The surface this nanobody covered on integration host factor subunit alpha, from Buchnera aphidicola, was mostly helical, with leucines and phenylalanines set among charged side chains and a stretch of strand and loop alongside. All structures and binding effects described here were computed, and none has been tested experimentally.

Target sequence: MVLTKAEIAENLFEKLQLTKRDSKKFVEFFFEEMRNCLENGENVKLSGFGNFELKNKKERPGRNPKTGQNVLIKARRVVRFKAGQKLKKDIQRHLKYKK

Starting nanobody, numbered sequentially along the chain: QVQLVESGGGLVQPGGSLRLSCAASGSLYRGDILGWYRQAPGEQRESVASMLGSGPTVYADSVKGRFTISRDNAKNTVALQMNSLKPEDTAVYYCHAFRMGDEGDASYWGQGTQVTVSS

The two are predicted to dock like this:
């Protein structure tokens, strides 16, 4: 089972004694702030978790894999998540006890 | 570590107003969820108003339109403006800060301030 924004909101509802509607509003705001930050060209650093980092990819020539014809790969901005050291360490603990 | 101290409670007639204030002794982070909760005798503590940093505010249905939560970053305070008070608003009011941190979540509670709405 995969954690979703809805499930995060459910957990927050339980911890803060808020309604489900209000907890969802807070969770949605958090992700919208991250989206706006990235849209504005700024990285998002989440202490103890990791970084969402923007990378600029330069325009370059490429090839249509179906036709073999030359195409232009446009310049673009991409986002990359880099897990922080604490997160990397934490996920290894569960591997140690698997099986 | 944050210590929270409420002030501004008291006795007020129905229809009156009070402003509660909560002073924080440590830094409040922009990502903290700040709130006011209340507990009447024999009842469970309930959320009255909460806000996420400088973002959205939420209110219990019973206080919407009458109460306003606000934050003053320069003074490091959280306030609750209470208008059109009713006897049903009588309770001890608590300031609360919730912080999600690297080592887990933390809740910080004030000692409470009594609000009594009576003739």
């Amino acid at each position: 089972m995969v954690l979703t924004k809805a499930e995060i909101a459910e957990n927050l509802f339980e911890k803060l004694q808020l309604t489900k509607r209000d907890s969802k509003k807070f969770v949605e705001f958090f992700f919208e702030e991250m989206r706006n930050c990235l849209e504005n060209g700024e990285n998002v650093k989440l202490s103890g978790f990791g970084n969402f980092e923007l990378k600029n990819k330069k325009e370059r020539p490429g090839r249509n894999p179906k036709t073999g014809q030359n195409v232009l790969i446009k310049a673009r901005r991409v986002v990359r998540f880099k897990a922080g050291q604490k997160l990397k360490k934490d996920i290894q603990r569960h591997l140690k006890y698997k099986k | 570590q944050v210590q929270l101290v409420e002030s501004g409670g008291g006795l007020v007639q129905p229809g009156g107003s009070l402003r509660l204030s909560c002073a924080a002794s440590g830094s409040l982070y922009r990502g903290d969820i700040l709130g006011w909760y209340r507990q009447a005798p024999g009842e469970q503590r309930e959320s009255v108003a909460s806000m996420l940093g400088s973002g959205p505010t939420v209110y219990a249905d019973s206080v919407k339109g009458r109460f306003t939560i606000s934050r003053d970053n320069a003074k490091n305070t959280v306030a609750l403006q209470m208008n059109s008070l009713k006897p049903e608003d009588t309770a001890v009011y608590y300031c609360h800060a919730f912080r999600m941190g690297d080592e887990g979540d933390a809740s910080y509670w004030g000692q409470g301030t009594q609000v009594t709405v009576s003739s």

At the start, the binder's I33, S50, L52, P56 and V58 gathered around target F26. Binder F98 lay against target K15 and L16, and binder D102 hydrogen-bonded to target S47.

The first design combined I33E, S50G and G55L and was far less likely to bind, by the model. No reliable pose emerged. In CDR1, I33 had rested on target L12, L16 and F26, where a carboxylate would be costly to bury, but the two CDR2 mutations near target F26 and F29 may have contributed.

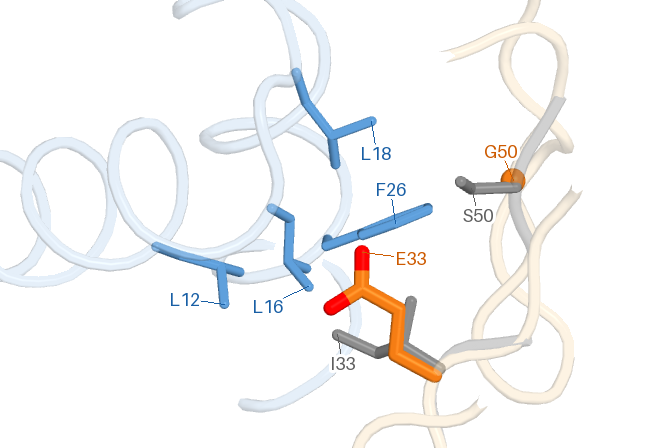
I33E and S50G overlaid on the earlier pose near target L12, L16 and F26, with old side chains gray, new ones orange and target residues blue. Here and below, any dashes link polar atoms that lie close in one sampled model; the discussion ignores those that don't recur across predictions.

M51Q, in CDR2, left the prediction essentially unchanged. Methionine and glutamine both only grazed target F26, so the added polarity apparently mattered little. The starting sequence remained the working design.

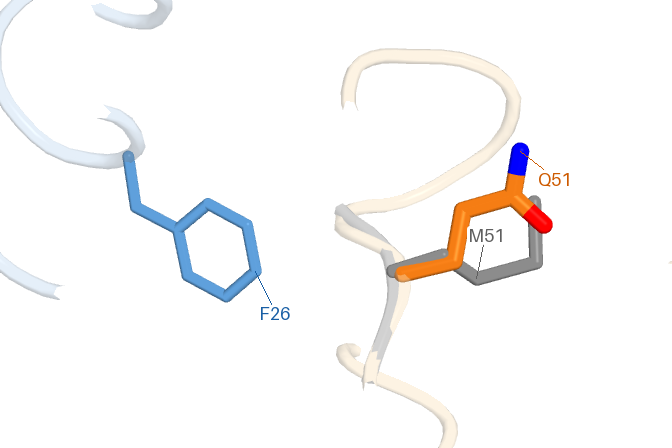
M51Q beside target F26.

Together, I33M, V58Q and F98V brought a large predicted loss. The model could not place this binder with confidence. All three mutations altered hydrophobic contacts, at target L12, L16 and F26, and the blame could not be divided among them.

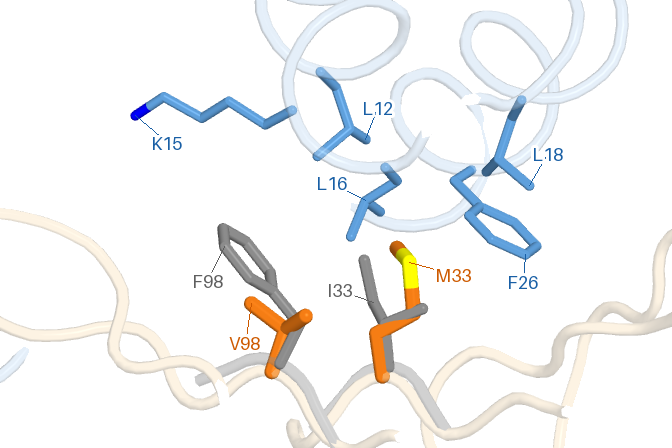
I33M and F98V on the earlier pose, near target L12, K15, L16 and F26.

With I33K alone, the model rated binding far less likely. There was no dependable pose to inspect, but lysine presumably brought a charge into the oily patch of target L12, L16 and F26 that isoleucine had covered.

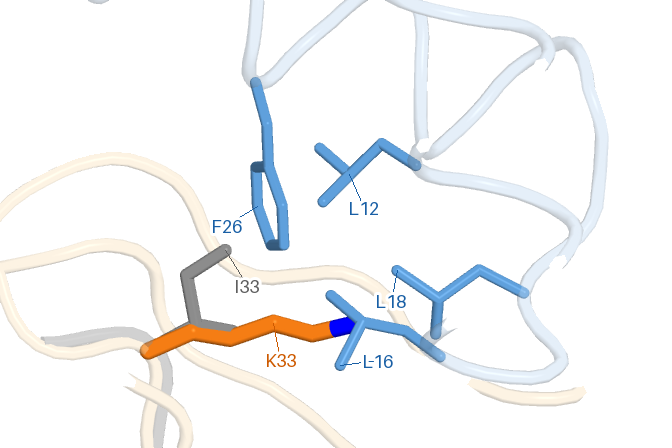
I33K on the earlier pose, facing target L12, L16 and F26.

P56V, in CDR2, produced a large predicted loss. Proline had lain against target K25, F26 and F29, and valine gave no settled complex. Since both are small and nonpolar, the ring's shape or its restraint on the backbone probably mattered.

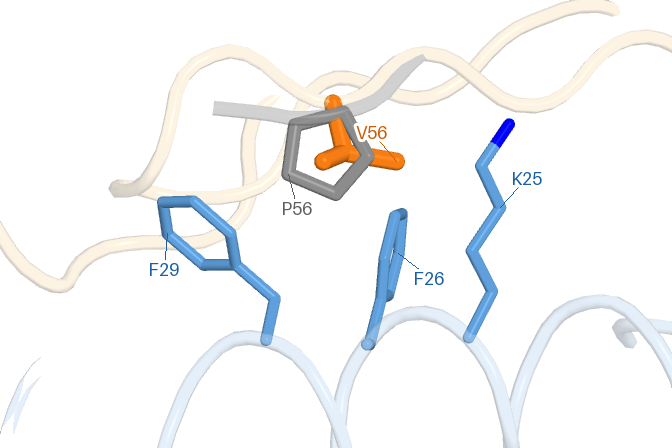
P56V on the earlier pose, by target K25, F26 and F29.

Next came F98Y, in CDR3, which was much less likely to bind in the model. Phenylalanine had packed against target K15 and L16. Perhaps there was no room or partner for the added hydroxyl, although without a trustworthy pose this remained a guess.

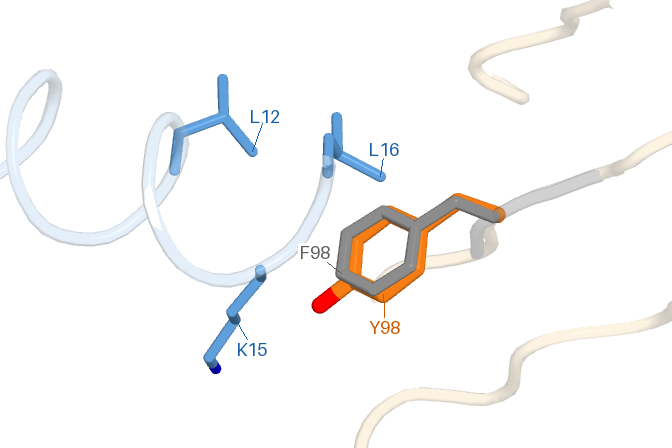
F98Y on the earlier pose, near target L12, K15 and L16.

The combination of T57Q, F98D and D102S gave a large predicted loss. Its placement was uncertain. Trading the ring beside target L16 for a charge looked the likeliest cause, but the binder's hydrogen bonds to target K25, from the backbone of T57, and S47, from D102, were also at stake.

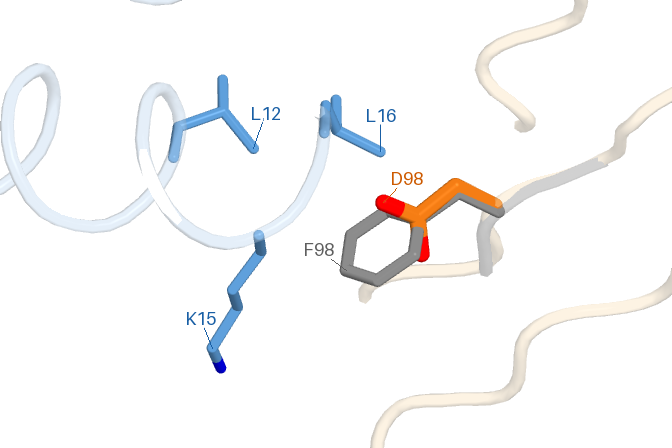
F98D on the earlier pose, near target L12, K15 and L16.

V58W made binding far less likely, by the model. Valine had fitted against target D22 and F26 from CDR2, whereas tryptophan yielded no convincing pose, suggesting that the space could not take so large a ring.

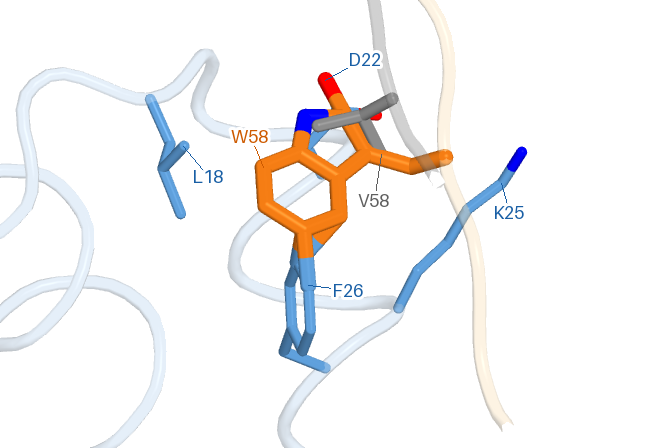
V58W near target L18, D22, K25 and F26.

D102Y, in CDR3, gave a predicted gain. Aspartate had contacted only target S47. Tyrosine instead lay against target G48, F49, K86, L87 and D90, hydrogen-bonding to D90 and the backbone of K86, so both ring and polar group seemed useful. Binder E103 also gained a salt bridge to target K86, and binder F98 reached target L12. This became the working design.

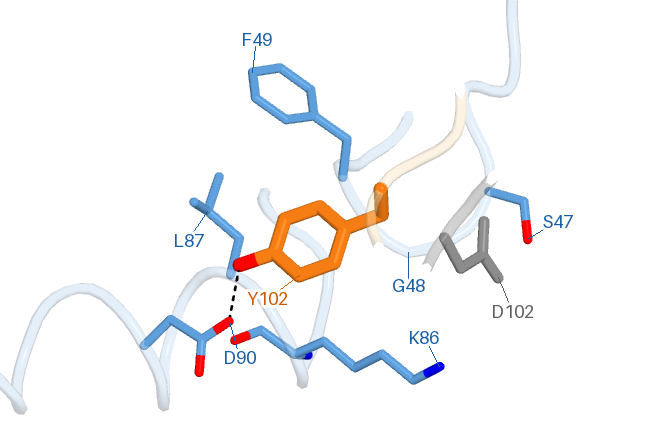
D102Y among target G48, F49, K86, L87 and D90.

Y102A was less likely to bind than that design, according to the model. Alanine kept only the contact with target K86 and lost the hydrogen bonds, supporting the idea that the tyrosine side chain had supplied the gain.

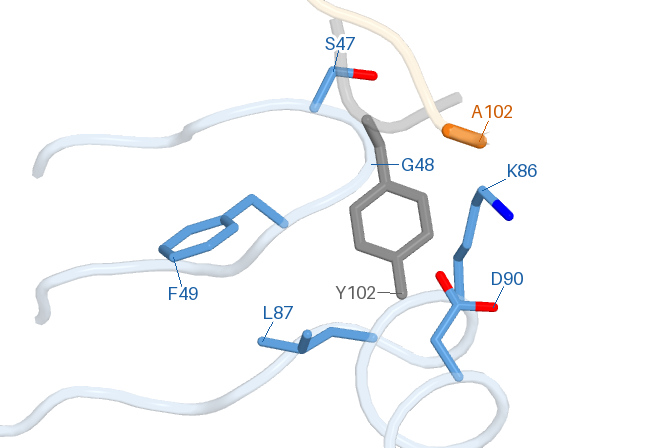
Y102A near target F49, K86, L87 and D90.

R30W, L52M and Y102T together yielded a predicted gain. In CDR1, arginine had only brushed target C37 and E42, while tryptophan settled on target F30, E33 and M34. Binder M52 kept leucine's contacts with target F26, F29 and F30, and binder M100 now met F30 too. Threonine gave up the tyrosine's contacts and merely skimmed target S47. New hydrophobic packing plausibly outweighed that sacrifice, though no mutation was isolated here. All three were carried forward.

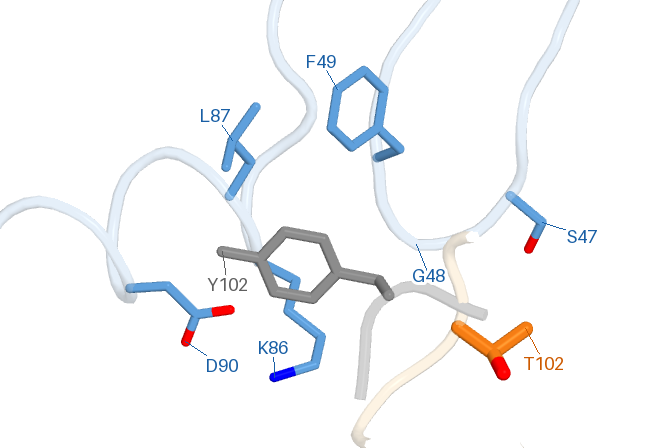
Y102T near target S47, F49, K86 and D90.

A design carrying M52L, P56G and T102D showed a large predicted loss. No clear pose was found. Two mutations restored starting residues, so suspicion fell, without proof, on glycine, which removed the proline ring from target F26 and F29 and may have loosened CDR2.

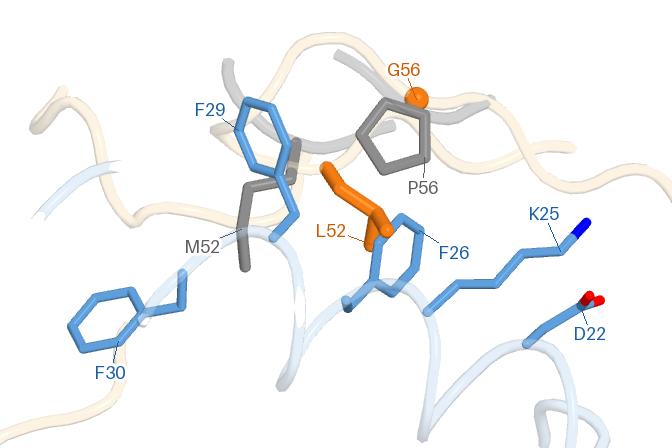
M52L and P56G on the earlier pose, by target F26, F29 and F30.

By the model, P56R was far less likely to bind. It too lacked a credible pose. A long, charged side chain was probably a poor substitute against target F26 and F29, and like valine and glycine it could not restrain the backbone as proline did.

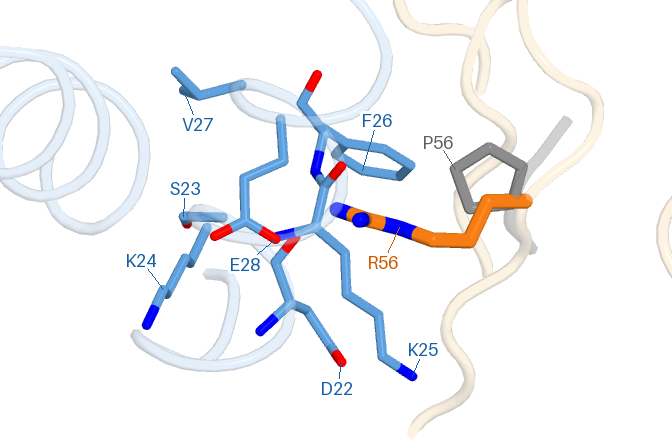
P56R on the earlier pose, near target D22, K25 and F26.

E103P, in CDR3, brought neither a predicted gain nor a loss. Proline leaned on target K86 as glutamate had, suggesting that the charge was dispensable here. The working design kept E103.

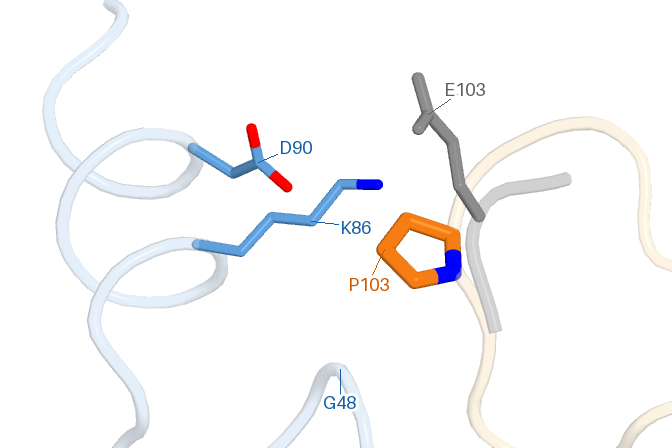
E103P near target G48, K86 and D90.

Three CDR3 mutations, F98L, G101D and D105E, added up to a predicted loss. Phenylalanine had spanned target L12, K15 and L16, but leucine reached only L16. Binder position 101 remained marginal, near target S47, and 105 had no lasting contact either way. Reduced packing was the simplest explanation, though not an isolated one.

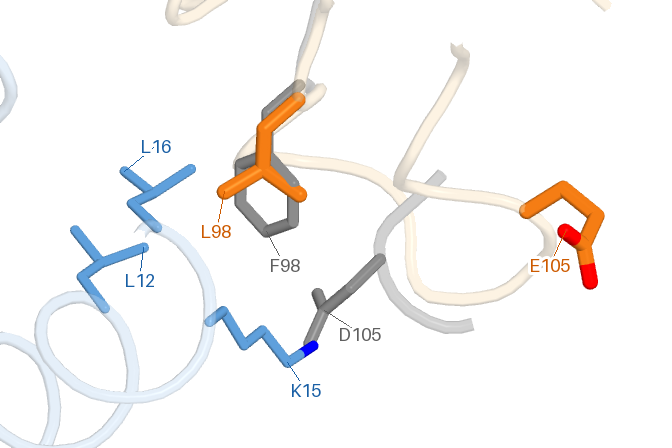
F98L and D105E near target L12, K15 and L16.

W30S lowered the modelled likelihood of binding. Tryptophan had covered target F30, E33 and M34, while serine held no consistent contact, which argued that the large ring contributed in its own right.

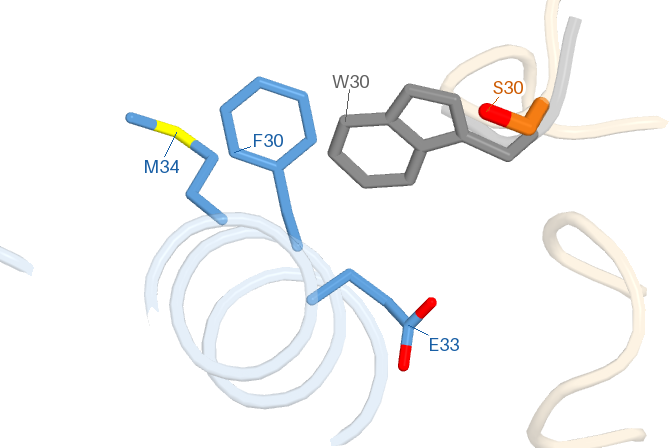
W30S opposite target F30, E33 and M34.

The prediction for S50A was about level with the working design. Both side chains sat against target F26, so the serine hydroxyl seemed unnecessary. The mutation was not kept.

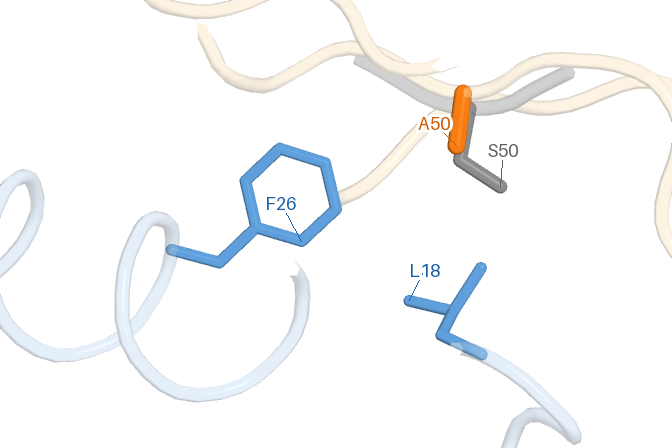
S50A beside target L18 and F26.

For I33T, the predicted loss was large. Threonine still touched target L16 and F26 but no longer reached L12. It branches like isoleucine but is shorter and polar, so this site seemed to need the full hydrocarbon side chain.

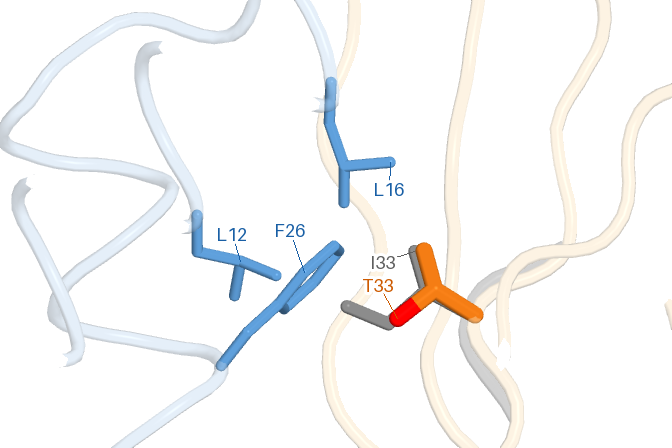
I33T facing target L12, L16 and F26.

G101Y, in CDR3, made the binder more likely to bind, by the model. Glycine had hovered at the edge of target S47, G48 and F49, whereas tyrosine packed on target F30 and L46, apparently covering unused hydrophobic surface. Binder W30 also reached target L46, and binder Y29 met target S47. The mutation was kept.

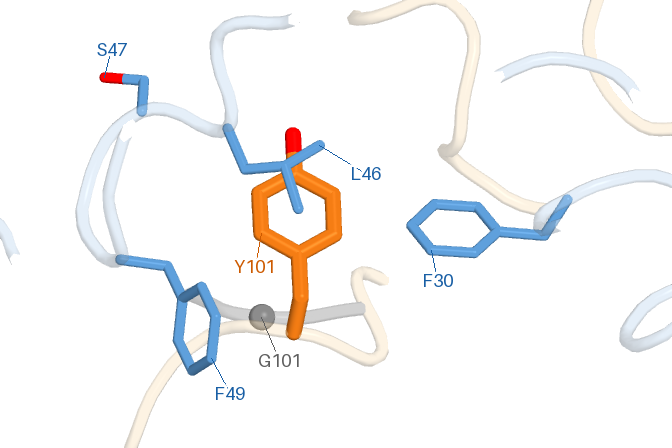
G101Y among target F30, L46, S47 and F49.

That design was the best overall, carrying R30W, L52M, G101Y and D102T relative to the start. It represented a large predicted gain, although confidence in its interface was only moderate.

Final sequence: QVQLVESGGGLVQPGGSLRLSCAASGSLYWGDILGWYRQAPGEQRESVASMMGSGPTVYADSVKGRFTISRDNAKNTVALQMNSLKPEDTAVYYCHAFRMYTEGDASYWGQGTQVTVSS

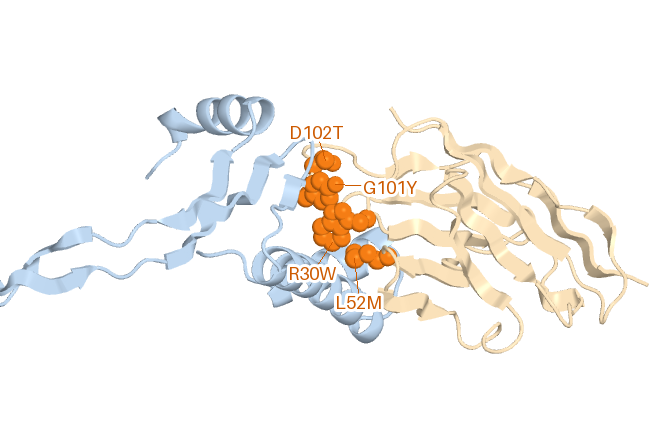
The final complex, with the target pale blue, the binder pale orange and side chains that differ from the start as orange spheres.

The predictions favored continuous hydrophobic cover of the target's L12, L16, F26, F29, F30, M34 and L46. On the binder, that meant isoleucine at 33 and phenylalanine at 98 over the target's L12 and L16. Around the target's F26, it meant a small residue at 50, leucine or methionine at 52, proline at 56 and compact valine at 58. The room for improvement lay near the target's F30 and L46, where the model favored large aromatics at binder positions 30 and 101. Tyrosine at 102 offered another foothold, near target K86 and D90, but the best design did without it.

The predictions argued against charge or polarity at binder position 33, a hydroxyl or a smaller side chain at 98, replacing P56, tryptophan-sized bulk at 58 and shrinking W30. Binder positions 51 and 103 appeared tolerant in the one substitution tried at each.